User: The target is a flavodoxin-like domain-containing protein from a Spirochaetota bacterium: MNIGIIYSTEKRVIEKLVNGLKRGLEEQGNTVMLFPDNSTTFSGLASCRHIFVGSFITAAFKPKTPPRLRDALSKVPGISGKRSIAFIASGGLGARKALLVLMNDMEKQGCFIIDQKAFSSENDAYQFGKTIKLKDV

The starting binder is a nanobody: EVQLVESGGGLVQPGGSLRLSCTASGMSFSRSFMGWYRQAPGNQRELAATINYRGYPNYADSVKGRFTISRDKNTVYLQMNSLKPEDTAVYYCHLGRYLGPADYDEYWGQGTQVTVSS

Here is the predicted structure of the unmutated complex.
Amino acid sequence: MNIGIIYSTEKRVIEKLVNGLKRGLEEQGNTVMLFPDNSTTFSGLASCRHIFVGSFITAAFKPKTPPRLRDALSKVPGISGKRSIAFIASGGLGARKALLVLMNDMEKQGCFIIDQKAFSSENDAYQFGKTIKLKDV
Amino acid sequence: EVQLVESGGGLVQPGGSLRLSCTASGMSFSRSFMGWYRQAPGNQRELAATINYRGYPNYADSVKGRFTISRDKNTVYLQMNSLKPEDTAVYYCHLGRYLGPADYDEYWGQGTQVTVSS
Repeated sequence: MNIGIIYSTEKRVIEKLVNGLKRGLEEQGNTVMLFPDNSTTFSGLASCRHIFVGSFITAAFKPKTPPRLRDALSKVPGISGKRSIAFIASGGLGARKALLVLMNDMEKQGCFIIDQKAFSSENDAYQFGKTIKLKDV
Repeated sequence: EVQLVESGGGLVQPGGSLRLSCTASGMSFSRSFMGWYRQAPGNQRELAATINYRGYPNYADSVKGRFTISRDKNTVYLQMNSLKPEDTAVYYCHLGRYLGPADYDEYWGQGTQVTVSS
């Protein structure tokens, strides 16, 4: 199936996680398209019924979805109803709150959250992508 | 066991109005989305409107300004104004629930016909 990955470009560790996630998802036979939050267009996401959205912990106590990532979400064609997985780079205090804030921002755009994950490494993201079961919509 | 009970479809002239409703029964509170999808003959099912448990609505471009979705707990309403022949479709109630990591479910209504014809 067609899967989109939208992610923050503010931290290089996220790109490593995205690469692992893409490899794992592709090993299940999916077509995976990458959309960094500085993309000039998100039109390719129109065909994706499933998306992953990747962020990082911006602060230990009051984390926020990075503004560029939040803006990117507002530009995704047909984002309402997309089955959506939130993920962050794991890295300590505030991880659970950072995931909740990201999921809330995704829901404000109409995403249907189906999973959440904090990845500790590229291999962790790879294994998740290799094993997650996504239902046709 | 969750069940969706839909009502409110029918035949209406262009420019008219209809109000759809859908109640989800047999569920506990949850982080959920409710909404309406529609399917015209020969087309794929498409999203018309959604509203989540926090009350944030979202609409397809084709219905913005004409349709209003609202929600009272487990009941969702779709007020359809200024109806056009291209709104003719079967409208399906949808419930999606996120229950936690690796745990979600979805339910669909049986559909209600909306026909806009003079």

Where does it sit?

Model: It covers the target's helical face at N104, E107 and K108, the loop at G110 to I114, and nearby R83 and K135. Numbering runs sequentially along each chain, without an antibody scheme. All structures, and all judgments of whether binding rises, falls or holds, are computed rather than measured. Each mutant is compared with the parent, the best design so far.

User: The binder's R54 hydrogen-bonds to target N104, while its E106 salt-bridges R83 and rests on F112. Is it improved by R to H at position 54 and E to L at position 106?

Model: It appears not; predicted binding worsens sharply. No reliable pose emerges. Leucine cannot pair with R83's charge, but either mutation could be responsible.

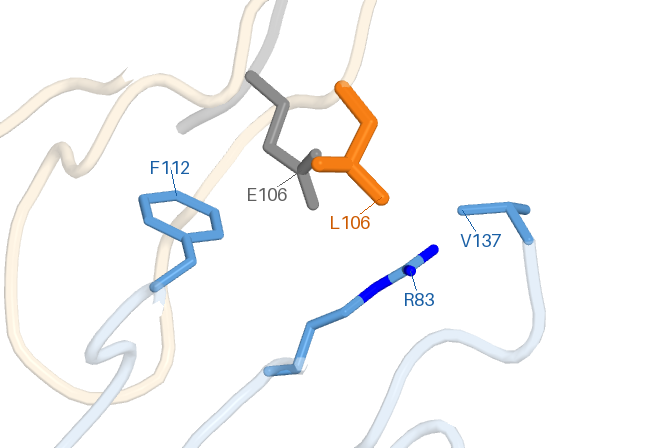
E to L at position 106 near target R83 and F112, with old side chains gray, new ones orange and target residues blue. In every panel, a dashed line is a polar contact in that particular model; the text counts only contacts that most of the models share.

User: In CDR3, Y98 lies along target I113 to Q116, and Y104 against F112, I114 and K135. Could Y to S at position 98 and Y to L at position 104 boost binding?

Model: No, they likely reduce it greatly. The placement is again uncertain; removing two rings may leave too little to cover this hydrophobic patch.

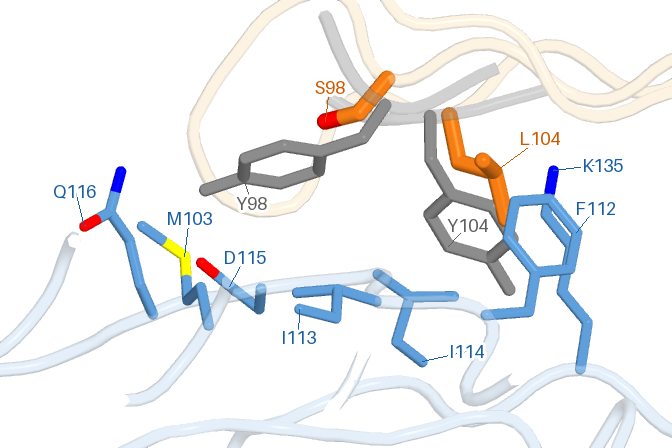
Y to S at position 98 and Y to L at position 104, beside target F112 to Q116.

User: In CDR2, Y53 grazes target N104 and E107, and Y56 leans on K108. Is the mutant with Y to H at position 53 and Y to S at position 56 an improvement?

Model: No, it's predicted to be on par. H53 grazes E107 and S56 has no lasting contact, so both tyrosines seem dispensable in this pose.

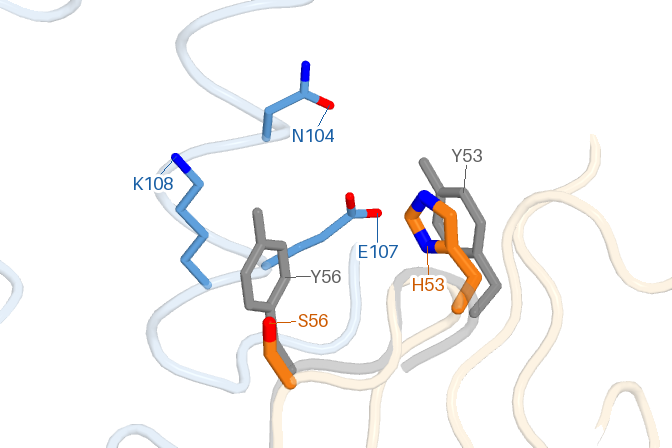
Y to H at position 53 and Y to S at position 56, near target N104, E107 and K108.

User: F33 in CDR1 covers target G110, C111 and F112; G96 in CDR3 only brushes F112. Is the binder improved by F to Y at position 33 and G to L at position 96?

Model: It appears so, and this becomes the parent. Y33 adds a hydrogen bond to C111's backbone, and L96 fills space against R83 and F112; either could help. The pose shifts: binder R31 and Y37 lose their polar contacts, while Y53, R54 and Y56 gain contacts at target E107 or N104.

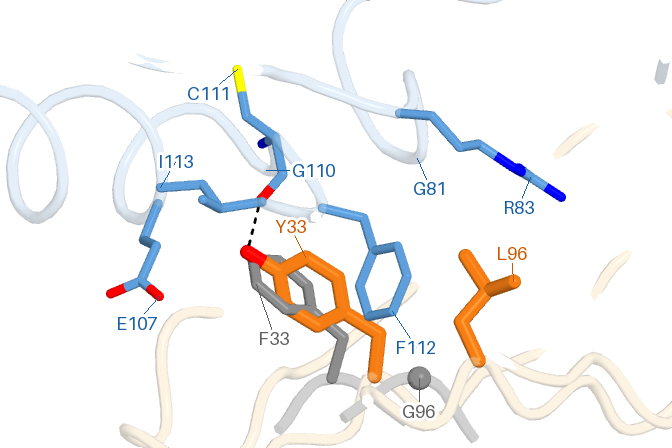
F to Y at position 33 and G to L at position 96, around target R83, C111 and F112.

User: The binder's F29 has no lasting contact, and P101 skims target I114 and D115. Could F to V at position 29 and P to S at position 101 boost binding?

Model: No, they likely reduce it. Their contacts are unchanged, though Y33 leaves target G110. The interface offers little explanation; loop shape may matter.

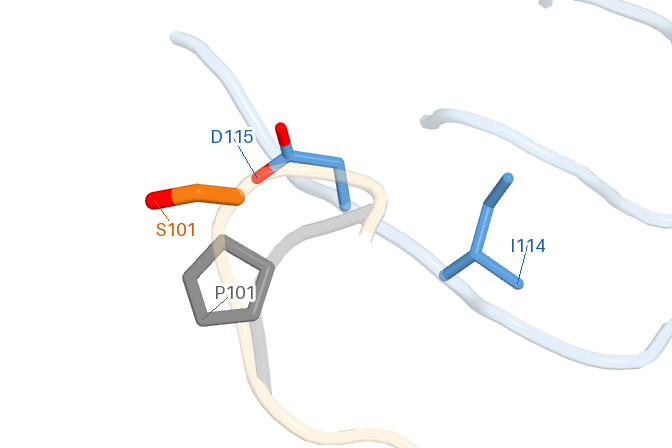
P to S at position 101, near target I114 and D115.

User: Y56 now hydrogen-bonds to target N104 and lies against E107 and K108, and E106 pairs with R83. Does Y to S at position 56 with E to Q at position 106 improve on the parent?

Model: No, it's a large predicted step backward. S56 hardly reaches the helix, and Q106 trades the salt bridge for a hydrogen bond. Serine was tolerated earlier, but the tyrosine does more in this pose, so both losses may count.

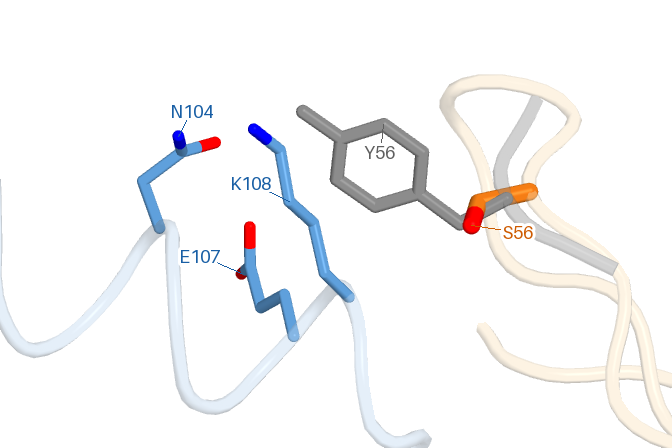
Y to S at position 56, facing target N104, E107 and K108.

User: Y33 spans target G110 to F112. Y104 contacts R83, F112, I114 and K135, hydrogen-bonding to R83 and K135. Is the binder improved by Y to P at position 33 and Y to E at position 104?

Model: It appears not; modelled binding falls steeply. P33 retains only F112. E104 keeps much of the packing and salt-bridges R83, which seemingly cannot offset losing two rings.

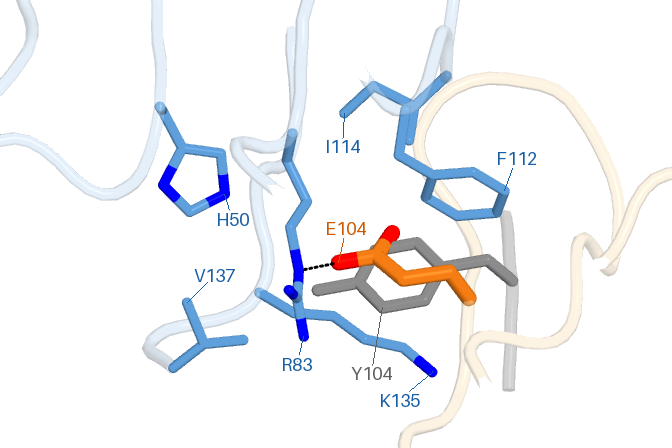
Y to E at position 104, among target R83, F112, I114 and K135.

User: L96 sits against target R83 and F112, and G100 grazes I114. Could L to I at position 96 and G to R at position 100 boost binding?

Model: No, they likely weaken it. Both keep the same partners, so those don't explain it. Isoleucine's branching or the loss of flexible glycine might strain CDR3.

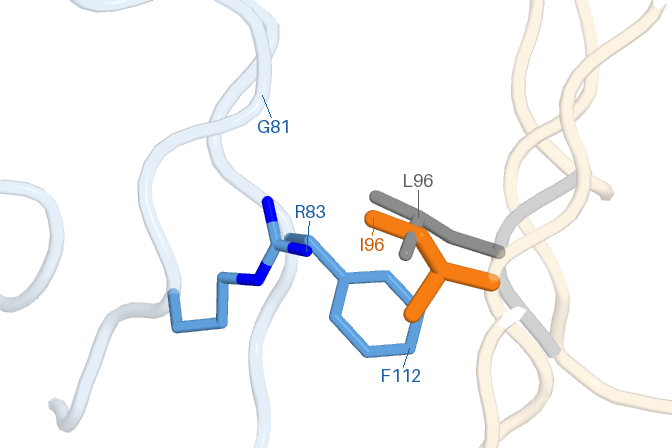
L to I at position 96, beside target R83 and F112.

User: L96 and Y104 both touch target R83 and F112. Is the mutant with L to F at position 96 and Y to R at position 104 an improvement?

Model: No, it's on par in the predictions. In a shifted pose, F96 also reaches I114, while R104 turns to V137 and K133's backbone. Y33 loses G110 and C111, but R31 regains target N104 and E107. Gains and losses may cancel.

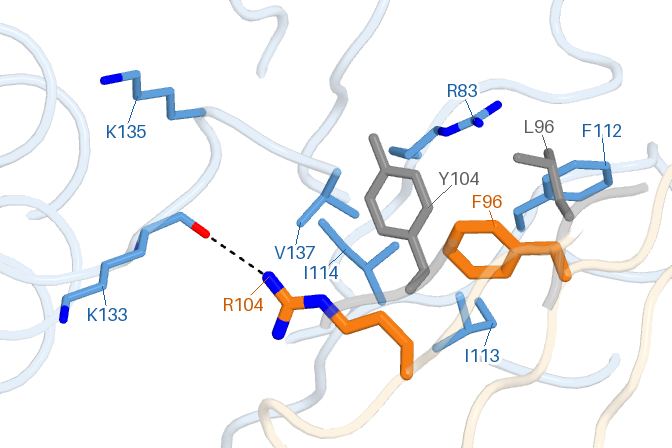
L to F at position 96 and Y to R at position 104, with target F112, I114, K133 and V137.

User: Y53 hydrogen-bonds to target E107, and Y56 spans N104, E107 and K108. Is the binder improved by Y to H at position 53 and Y to D at position 56?

Model: It appears not; computed binding worsens. H53 only skims E107, and D56 keeps just K108. Aspartate covers less helix and may be repelled by E107.

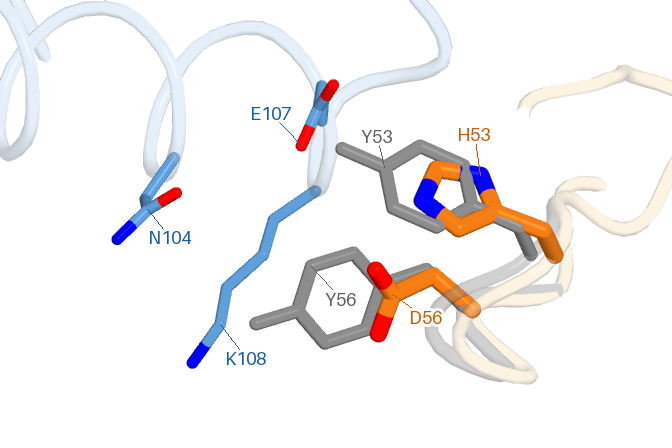
Y to H at position 53 and Y to D at position 56, near target N104, E107 and K108.

User: Y56 lies on that helix, and Y104 on the target's F112 patch. Could Y to W at position 56 and Y to G at position 104 boost binding?

Model: No, they likely cut it severely. W56 covers the helix without the hydrogen bond, G104 merely brushes K135, and the pose shifts. Stripping so much packing from position 104 is a plausible cause.

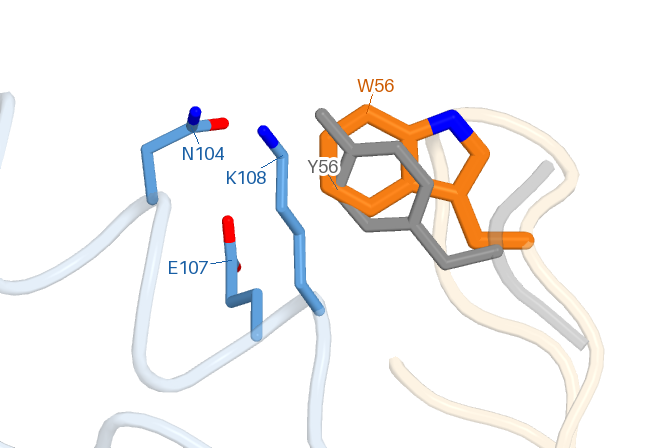
Y to W at position 56, against target N104, E107 and K108.

User: Y53 hydrogen-bonds to target E107, and R54 salt-bridges it. Does Y to H at position 53 with R to K at position 54 improve on the parent?

Model: Yes, it's a predicted improvement and the new parent. H53 hardly touches E107, but K54 keeps the salt bridge, nestles against E107 and hydrogen-bonds to N104. R31 gains I113's backbone, and Y33 trades C111 for G81. Smaller side chains may settle better here, though neither mutation is tested alone.

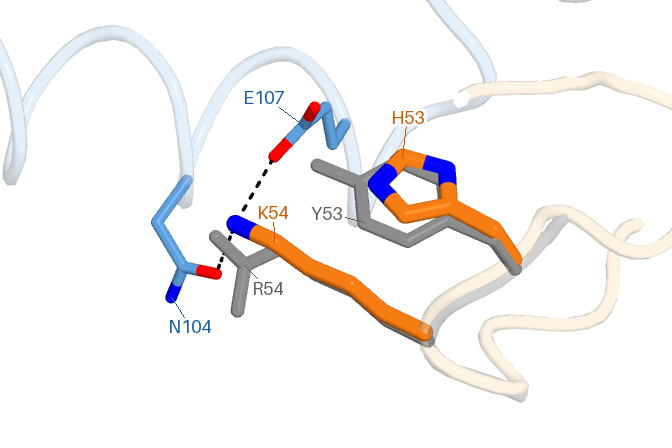
Y to H at position 53 and R to K at position 54, beside target N104 and E107.

User: The binder's S28 has no persistent contact, and Y98 covers target F112 and I114. Is it improved by S to D at position 28 and Y to S at position 98?

Model: It appears not; predicted binding drops. D28 stays clear of the target and S98 keeps only F112, suggesting that covering I114 matters.

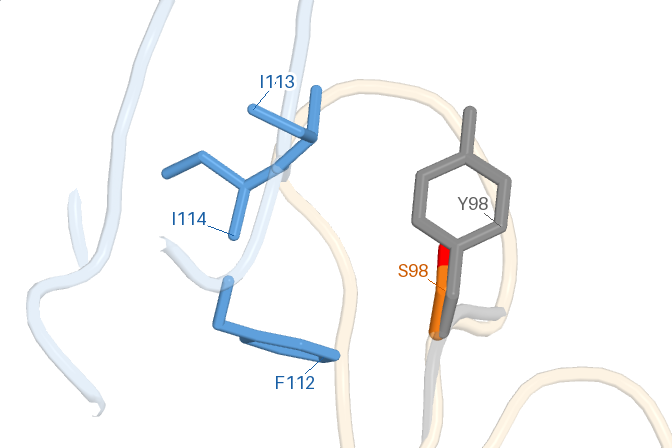
Y to S at position 98, near target F112 and I114.

User: P101 skims target I114 and D115; A102 touches I132 and makes a backbone-to-backbone hydrogen bond with I114. Could P to S at position 101 and A to G at position 102 boost binding?

Model: No, they likely reduce it. The hydrogen bond survives, but the I132 contact goes with the methyl group. Both mutations may also loosen the loop.

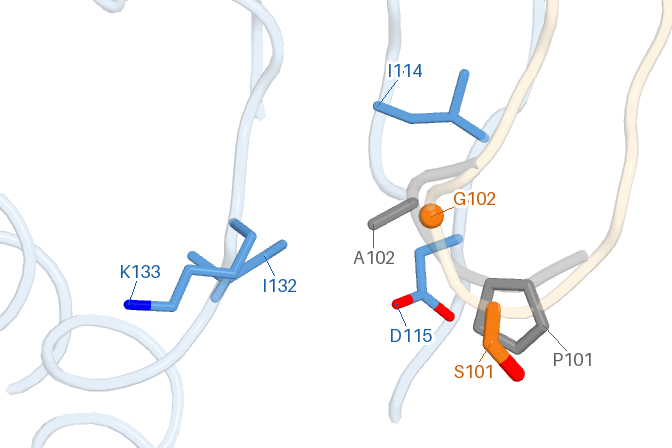
P to S at position 101 and A to G at position 102, near target I114, D115 and I132.

User: K54 engages target N104 and E107, and E106 pairs with R83. Is the mutant with K to R at position 54 and E to D at position 106 an improvement?

Model: No, it's a large modelled step backward. R54 keeps lysine's contacts, whereas D106 loses R83. Aspartate has the same charge but is probably too short.

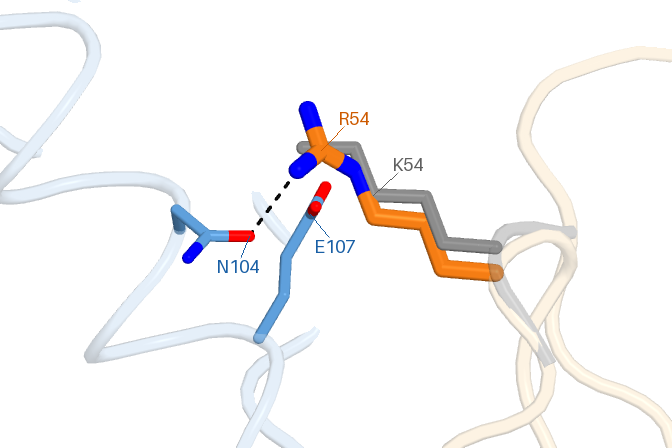
K to R at position 54, beside target N104 and E107.

User: Which design comes out best?

Model: The one with Y33, H53, K54 and L96, predicted to bind far better than the start, with a confidently modelled interface: EVQLVESGGGLVQPGGSLRLSCTASGMSFSRSYMGWYRQAPGNQRELAATINHKGYPNYADSVKGRFTISRDKNTVYLQMNSLKPEDTAVYYCHLLRYLGPADYDEYWGQGTQVTVSS

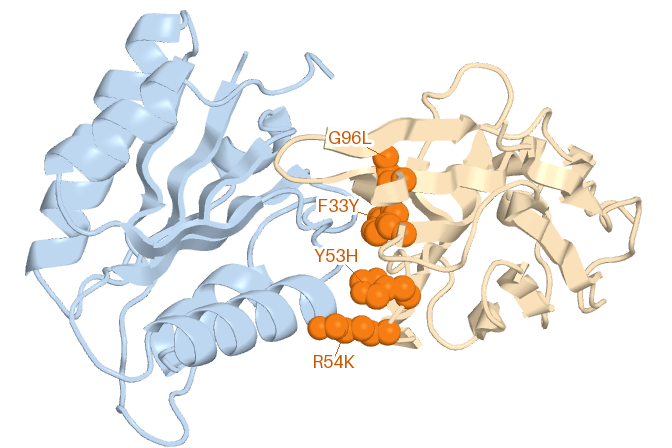
The final complex, target pale blue and binder pale orange, with mutated side chains as orange spheres.

User: What does this target want from a binder?

Model: The predictions favor bulky, largely hydrophobic cover around target F112 and I114, from binder Y33, L96, Y98 and Y104. The target's helix suits a positive side chain at position 54, facing E107, and tyrosine at 56. Target R83 suits glutamate at 106, with both its charge and its reach. Binder A102 pairs with I114's backbone, and D103 with K135.

Since mutations come in pairs, individual roles are inferred. The predictions discourage replacing E106, shrinking the rings at 33, 98 or 104, putting small residues at 56 in the final pose, and loosening CDR3 at P101 and A102.